# Side-chain changes in a minibinder against VapC22

The target was ribonuclease VapC22 from Mycobacterium tuberculosis.

Target sequence: MTTVLLDSHVAYWWSAEPQRLSMAASQAIEHADELAVAAISWFELAWLAEQERIQLAIPVLSWLQQLAEHVRTVGITPSVAATAVALPSSFPGDPADRLIYATAIEHGWRLVTKDRRLRSHRHPRPVTVW

Starting binder sequence: SAEEELRADLASARALARHLRRLKRMAREARRRGGEDGALRERYLRHAVRFSAKLMERYLYRKYGSRELVEAFRAQV

Nothing was tested at the bench, so every structure and every effect on binding here is a computed prediction.

## R41A and L55K

The first variant altered two positions on the binder's second helix. Arg41 had hydrogen-bonded to the backbone of the target's Pro18 and Leu21, while Leu55 had rested against the target's Ile58, Trp63 and Gln66.

Predicted affinity fell sharply, and the starting design remained the parent sequence. The variant could not be placed reliably on the target. Losing the hydrogen bonds or pushing a charge into a largely nonpolar patch could each have been responsible.

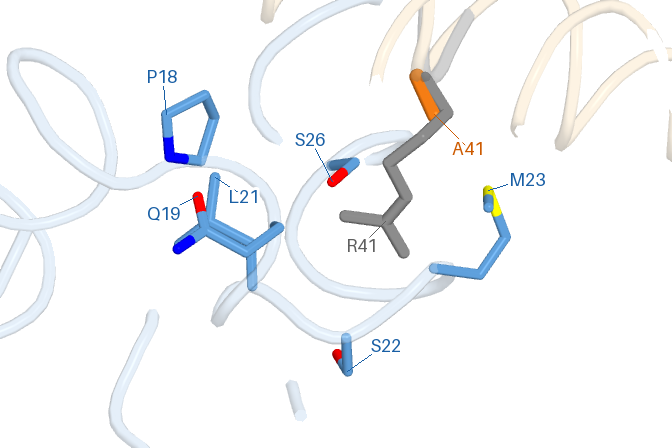
R41A overlaid on the parent's pose, with the old side chain gray, the new one orange, and target residues including Pro18 and Leu21 blue. Only one of the repeated predictions is pictured each time, with dashes for its possible hydrogen bonds; the discussion ignores those that don't recur across predictions.

## S12A

Ser12, on the binder's first helix, only grazed the target's Ala57. Swapping it for alanine left predicted affinity about level, and the parent kept its serine. Alanine made the same faint contact, which suggests that the hydroxyl group contributed little.

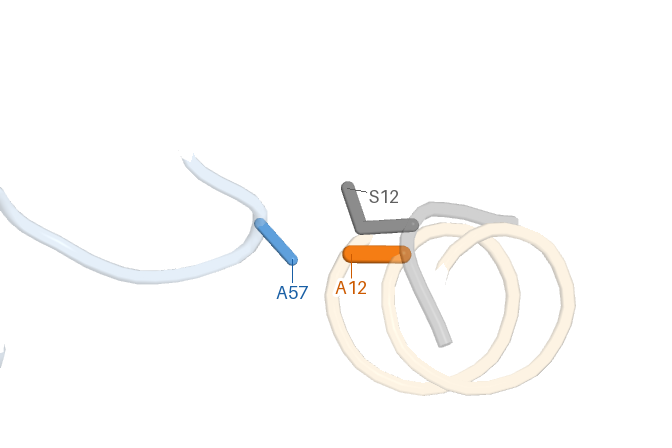
S12A beside the target's Ala57.

## R41V

Here the binder's Arg41, hydrogen-bonded to the target backbone at Pro18 and Leu21, became valine with no accompanying change.

The variant scored far below the parent and was dropped. No trustworthy pose emerged, but the loss could be assigned to this position. Valine is short and has no side-chain hydrogen-bond donor, so it probably could not replace arginine's reach to the backbone carbonyls.

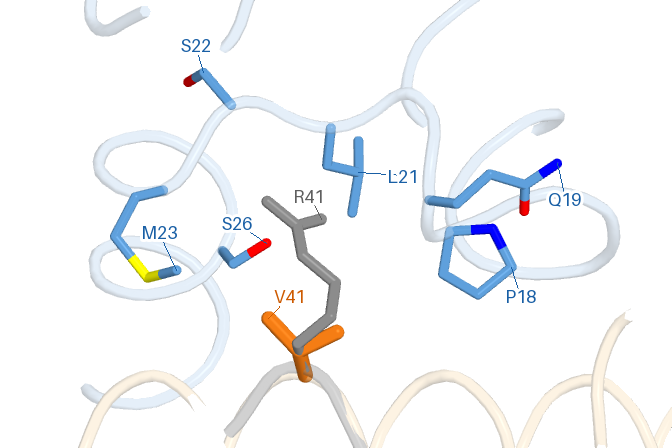
R41V with the target's Pro18, Leu21, Met23 and their neighbors.

## L40M and F51M

Two residues on the binder's second helix became methionine. Leu40 had lain against the target's Ser26, Gln27 and Glu30. Phe51 had touched the target's Ser15, Gln66, Leu67 and His70, and its backbone had hydrogen-bonded to Gln66.

By the score, the pair was inferior to the parent, which stayed in place. The binding geometry was uncertain. Flexible methionines may have held these surfaces less firmly, though neither change could be blamed individually.

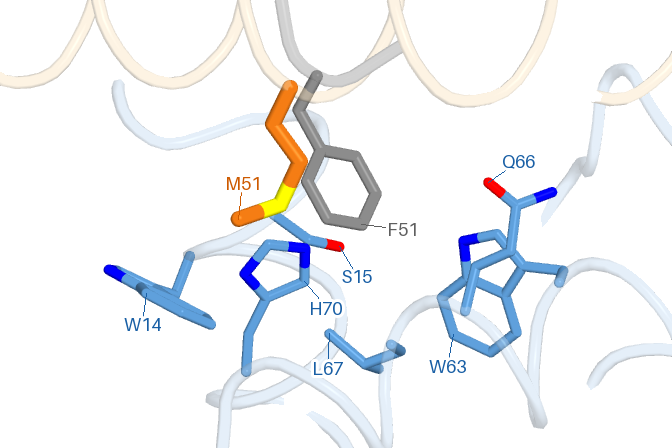
F51M among target residues including Ser15, Gln66, Leu67 and His70.

## D37Y and L55Y

Tyrosine went into two sites on the binder's second helix. Asp37 had contacted the target's Met23 and hydrogen-bonded to its Gln27, and Leu55 had sat against the target's Ile58, Trp63 and Gln66.

Together these changes were expected to hurt badly, and neither was kept. With no dependable complex to inspect, the cause was open: a rigid ring may have crowded position 55, or the aspartate's hydrogen bond may have been missed.

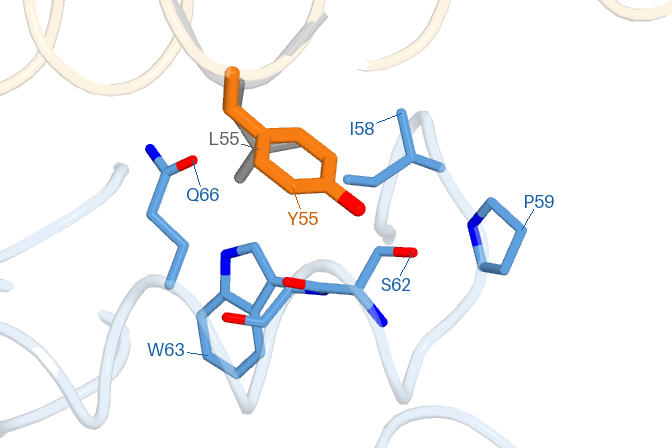
L55Y superimposed on the parent's pose, near the target's Ile58, Trp63 and Gln66.

## R22F and L55M

Arg22, on the binder's first helix, had no lasting contact with the target and became phenylalanine. The binder's Leu55, next to the target's Ile58, Trp63 and Gln66, became methionine.

Predicted affinity rose substantially, and this variant became the parent sequence. Phe22 merely brushed the target's Gln19. Met55 settled against the target's Trp63, Gln66 and Leu67, with a hydrogen bond from its own backbone to Gln66. Elsewhere, binder Arg58 gained contact with target Gln66, while binder Tyr44 stopped packing against target Pro18, Leu21 and Ser26.

Methionine's longer, unbranched chain plausibly followed the surface toward Leu67 better than leucine did. Neither change was tried alone, however, so the gain belonged to the pair.

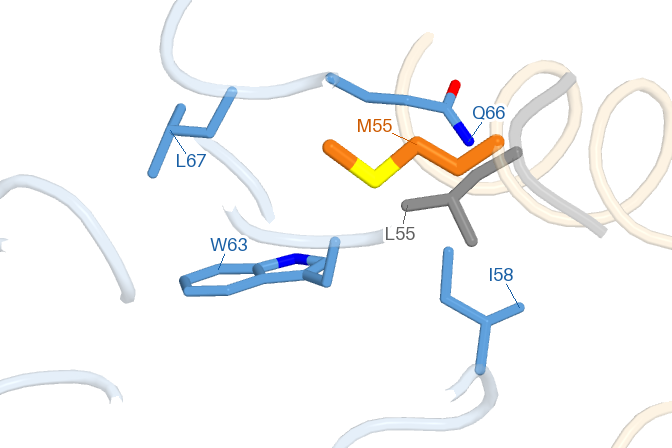
L55M with the target's Ile58, Trp63, Gln66 and Leu67.

## L23F and Y44E

Leu23, on the binder's first helix, lightly touched the target's Ala16, Pro18 and Gln19 and became phenylalanine. Tyr44, on the second, became glutamate. It had packed against the target's Trp14, Ile29 and Glu30, hydrogen-bonding to the Glu30 side chain and the backbone of Ser26 and Glu30.

This combination scored far below the parent and was set aside, with no credible pose. Glutamate would remove nonpolar surface and put a negative charge near the target's Glu30, although the extra bulk at position 23 could also have mattered.

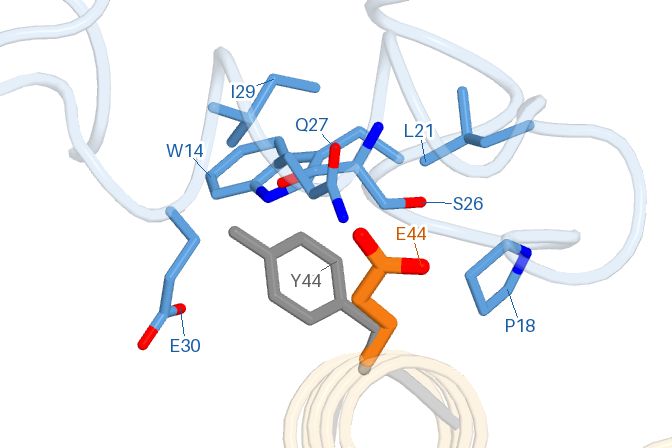
Y44E laid over the parent's pose, with target residues including Trp14, Ile29 and Glu30.

## F51L

In the current parent, the binder's Phe51 leaned on the target's Ser15, Leu67 and His70. Replacing it with leucine was expected to help, and the change was carried forward.

Leu51 kept the target's Ser15 and His70 as neighbors and traded Leu67 for Trp14. Binder Tyr44 also lost its hydrogen bond to the side chain of target Glu30. A compact, branched hydrophobe may have fitted this spot better than a flat ring.

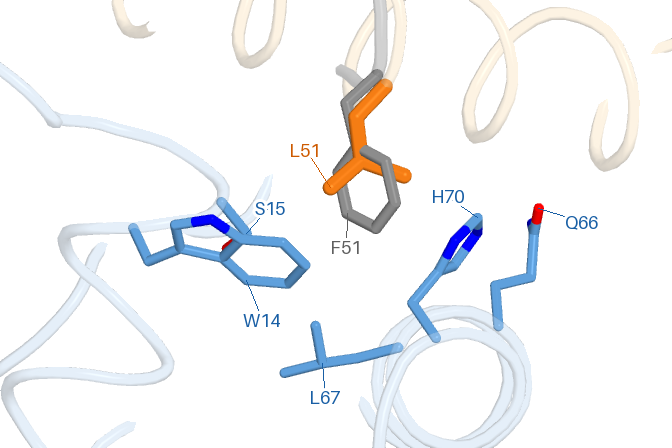
F51L near the target's Trp14, Ser15, Leu67 and His70.

## M26N and Y59M

The binder's Met26, which met the target's Gln19 from the first helix, became asparagine. Tyr59, which covered the target's Ile58 and Pro59 from the second, became methionine.

The result was far inferior by the score, so the parent stood. No reliable arrangement was predicted. Aromatic rings often stack well on proline, and losing that could have been costly, as could shortening residue 26 to a polar side chain.

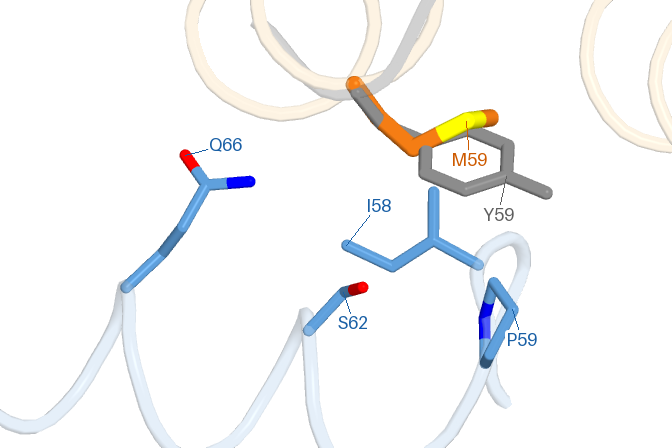
Y59M placed on the parent's pose, beside the target's Ile58 and Pro59.

## M56V and Y59T

Both changes faced the same target loop from the binder's second helix. Met56 had touched the loop's Ala57 and Ile58, and Tyr59 its Ile58 and Pro59.

Predicted affinity fell steeply, and the variant was discarded without a convincing pose. Valine and threonine are shorter than the residues they replaced and branch close to the backbone, which helices tend to dislike. Lost reach and a less stable helix were both possible causes.

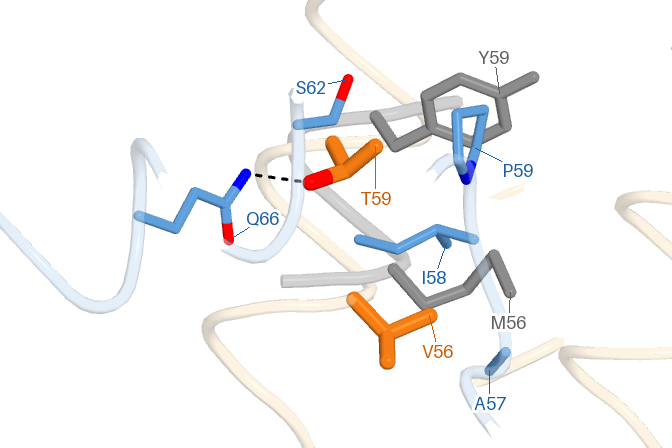
Y59T and M56V with the target's Ala57, Ile58 and Pro59.

## Y44M

The binder's Tyr44 still contacted the target's Trp14, Ile29 and Glu30 and hydrogen-bonded to the backbone of Ser26 and Glu30. With methionine in its place, the variant scored above the parent and became the new parent sequence.

Met44 lay against the target's Ser26 and Ile29, and binder Ser12 now packed against target Ala57. The tyrosine's hydrogen bonds were apparently dispensable. A pliable nonpolar chain may have let the binder seat better, but the contacts alone did not explain the gain.

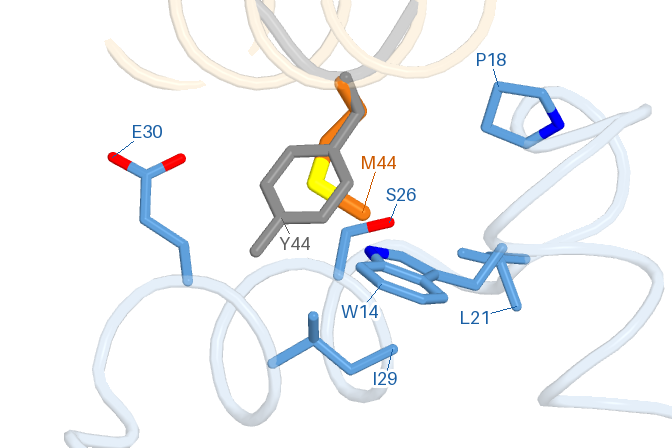
Y44M among target residues including Trp14, Ser26, Ile29 and Glu30.

## S52Q

Ser52, on the binder's second helix, hydrogen-bonded to the backbone of the target's Ser15. A glutamine there scored about even with the parent and was not adopted.

Gln52 packed against the target's Ser15 and Ala16 and hydrogen-bonded to their backbone, but binder Leu51 lost touch with target Trp14. The gains and the loss may have cancelled out.

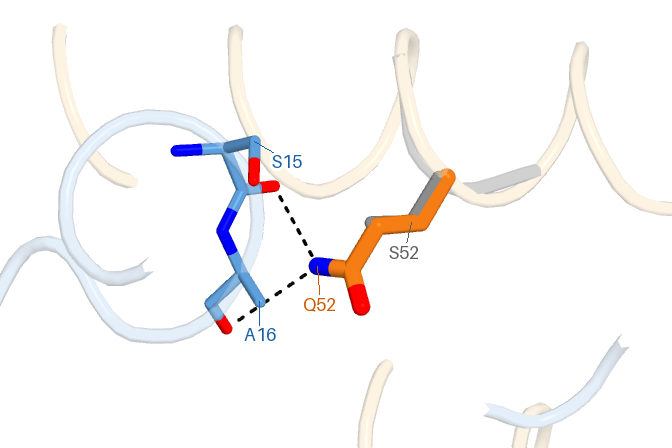
S52Q next to the target's Ser15 and Ala16.

## M26F and R41T

Phenylalanine replaced the binder's Met26, a neighbor of the target's Gln19. Threonine replaced the binder's Arg41, which by now hydrogen-bonded to the backbone of target Leu21 and lay along Met23.

The pair was expected to hurt severely and went no further. Its placement on the target was unresolved. The result matched the earlier losses when Arg41 was shortened, though a cost from Phe26 could not be excluded.

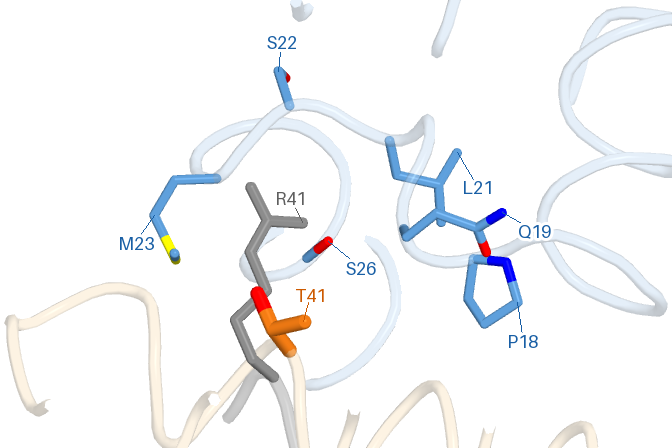
R41T overlaid on the parent's pose, near the target's Pro18, Leu21 and Met23.

## L40D and M55Y

The binder's Leu40, nestled among the target's Met23, Ser26, Gln27 and Glu30, became aspartate. Its Met55, set against the target's Trp63, Gln66 and Leu67, became tyrosine.

This variant scored well below the parent, a large loss that left the sequence unchanged. There was no dependable structure to read. Aspartate may have been repelled by the target's Glu30, and tyrosine may have been too wide for methionine's space.

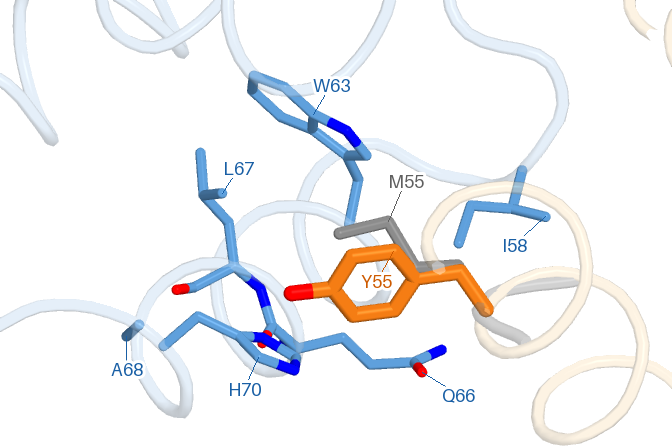
M55Y mapped onto the parent's pose, with target residues including Trp63, Gln66, Leu67 and Ala68.

## M55S

Serine alone replaced the binder's Met55, which had packed against the target's Trp63, Gln66 and Leu67 and made a backbone hydrogen bond to Gln66.

Predicted affinity fell a long way, so methionine stayed. The binder had no well-defined pose. Serine offers the same backbone groups but almost no nonpolar surface, which points to side-chain packing as the likely contribution of this position.

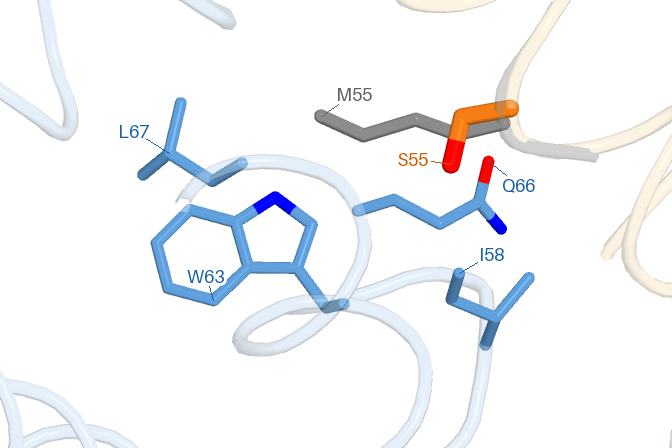
M55S on the parent's pose, facing the target's Ile58, Trp63, Gln66 and Leu67.

## H19T and M55Y

His19, on the binder's first helix, hydrogen-bonded to the backbone of the target's Ala16 and became threonine. Tyrosine again replaced the binder's Met55 beside the target's Trp63, Gln66 and Leu67.

By the score this variant was far inferior, and the parent was retained. Its pose was too uncertain to interpret. Every variant containing Tyr55 fared poorly, suggesting a bad fit, but each carried another change. Here, threonine may also have been too short to keep histidine's hydrogen bond.

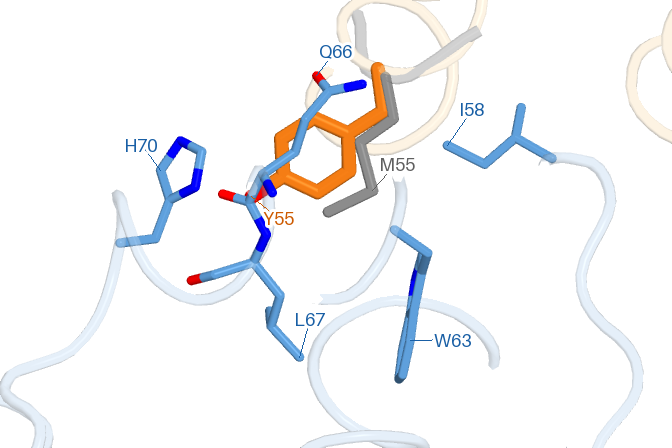
M55Y superimposed on the parent's pose, near the target's Trp63, Gln66, Leu67 and His70.

## The final design: R22F, Y44M, F51L and L55M

The best design was the parent sequence established by Y44M, which also carried R22F, L55M and F51L. It scored far above the start, and its interface was predicted with confidence.

Final binder sequence: SAEEELRADLASARALARHLRFLKRMAREARRRGGEDGALRERMLRHAVRLSAKMMERYLYRKYGSRELVEAFRAQV

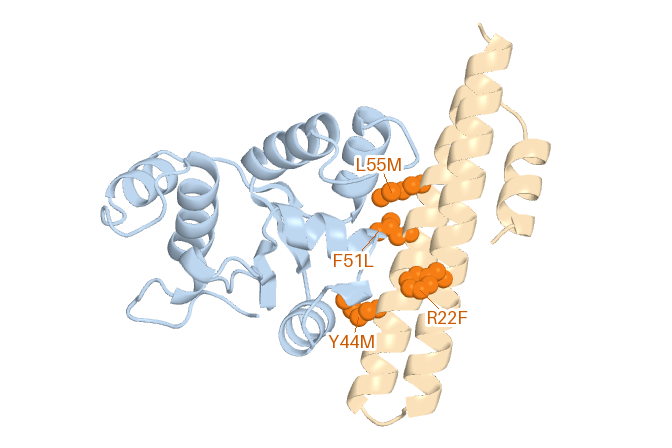
The whole final complex, with the target pale blue, the binder pale orange, and the side chains changed by R22F, Y44M, F51L and L55M as orange spheres.

## What VapC22 wants from a binder

The predictions favored an interface carried mainly by the binder's second helix, with medium-sized nonpolar side chains along it. These were methionine at 55 against the target's Trp63, Gln66 and Leu67, leucine at 51 against its Trp14, Ser15 and His70, and methionine at 44 against its Ser26 and Ile29. Leu51 and Met44 each outscored an aromatic residue as single changes, whereas Met55 made its gain together with Phe22.

At binder position 41 the predictions favored arginine, a long donor able to reach the target backbone. The final model also held hydrogen bonds from binder His19 and Ser52 to that backbone, and salt bridges from binder Arg43 and Arg58 to target Glu30 and Glu69, though those two arginines were never varied. The binder's His19, Met26, Asp37, Leu40, Met56 and Tyr59 looked worth keeping, with the caution that they were changed only in pairs.

The clearest things to avoid were a short side chain at 41 and a small polar one at 55. Paired changes also argued, less directly, against lysine or tyrosine at 55, acidic residues at 40 or 44 near the target's Glu30, and smaller side chains facing its Ala57 to Pro59 loop.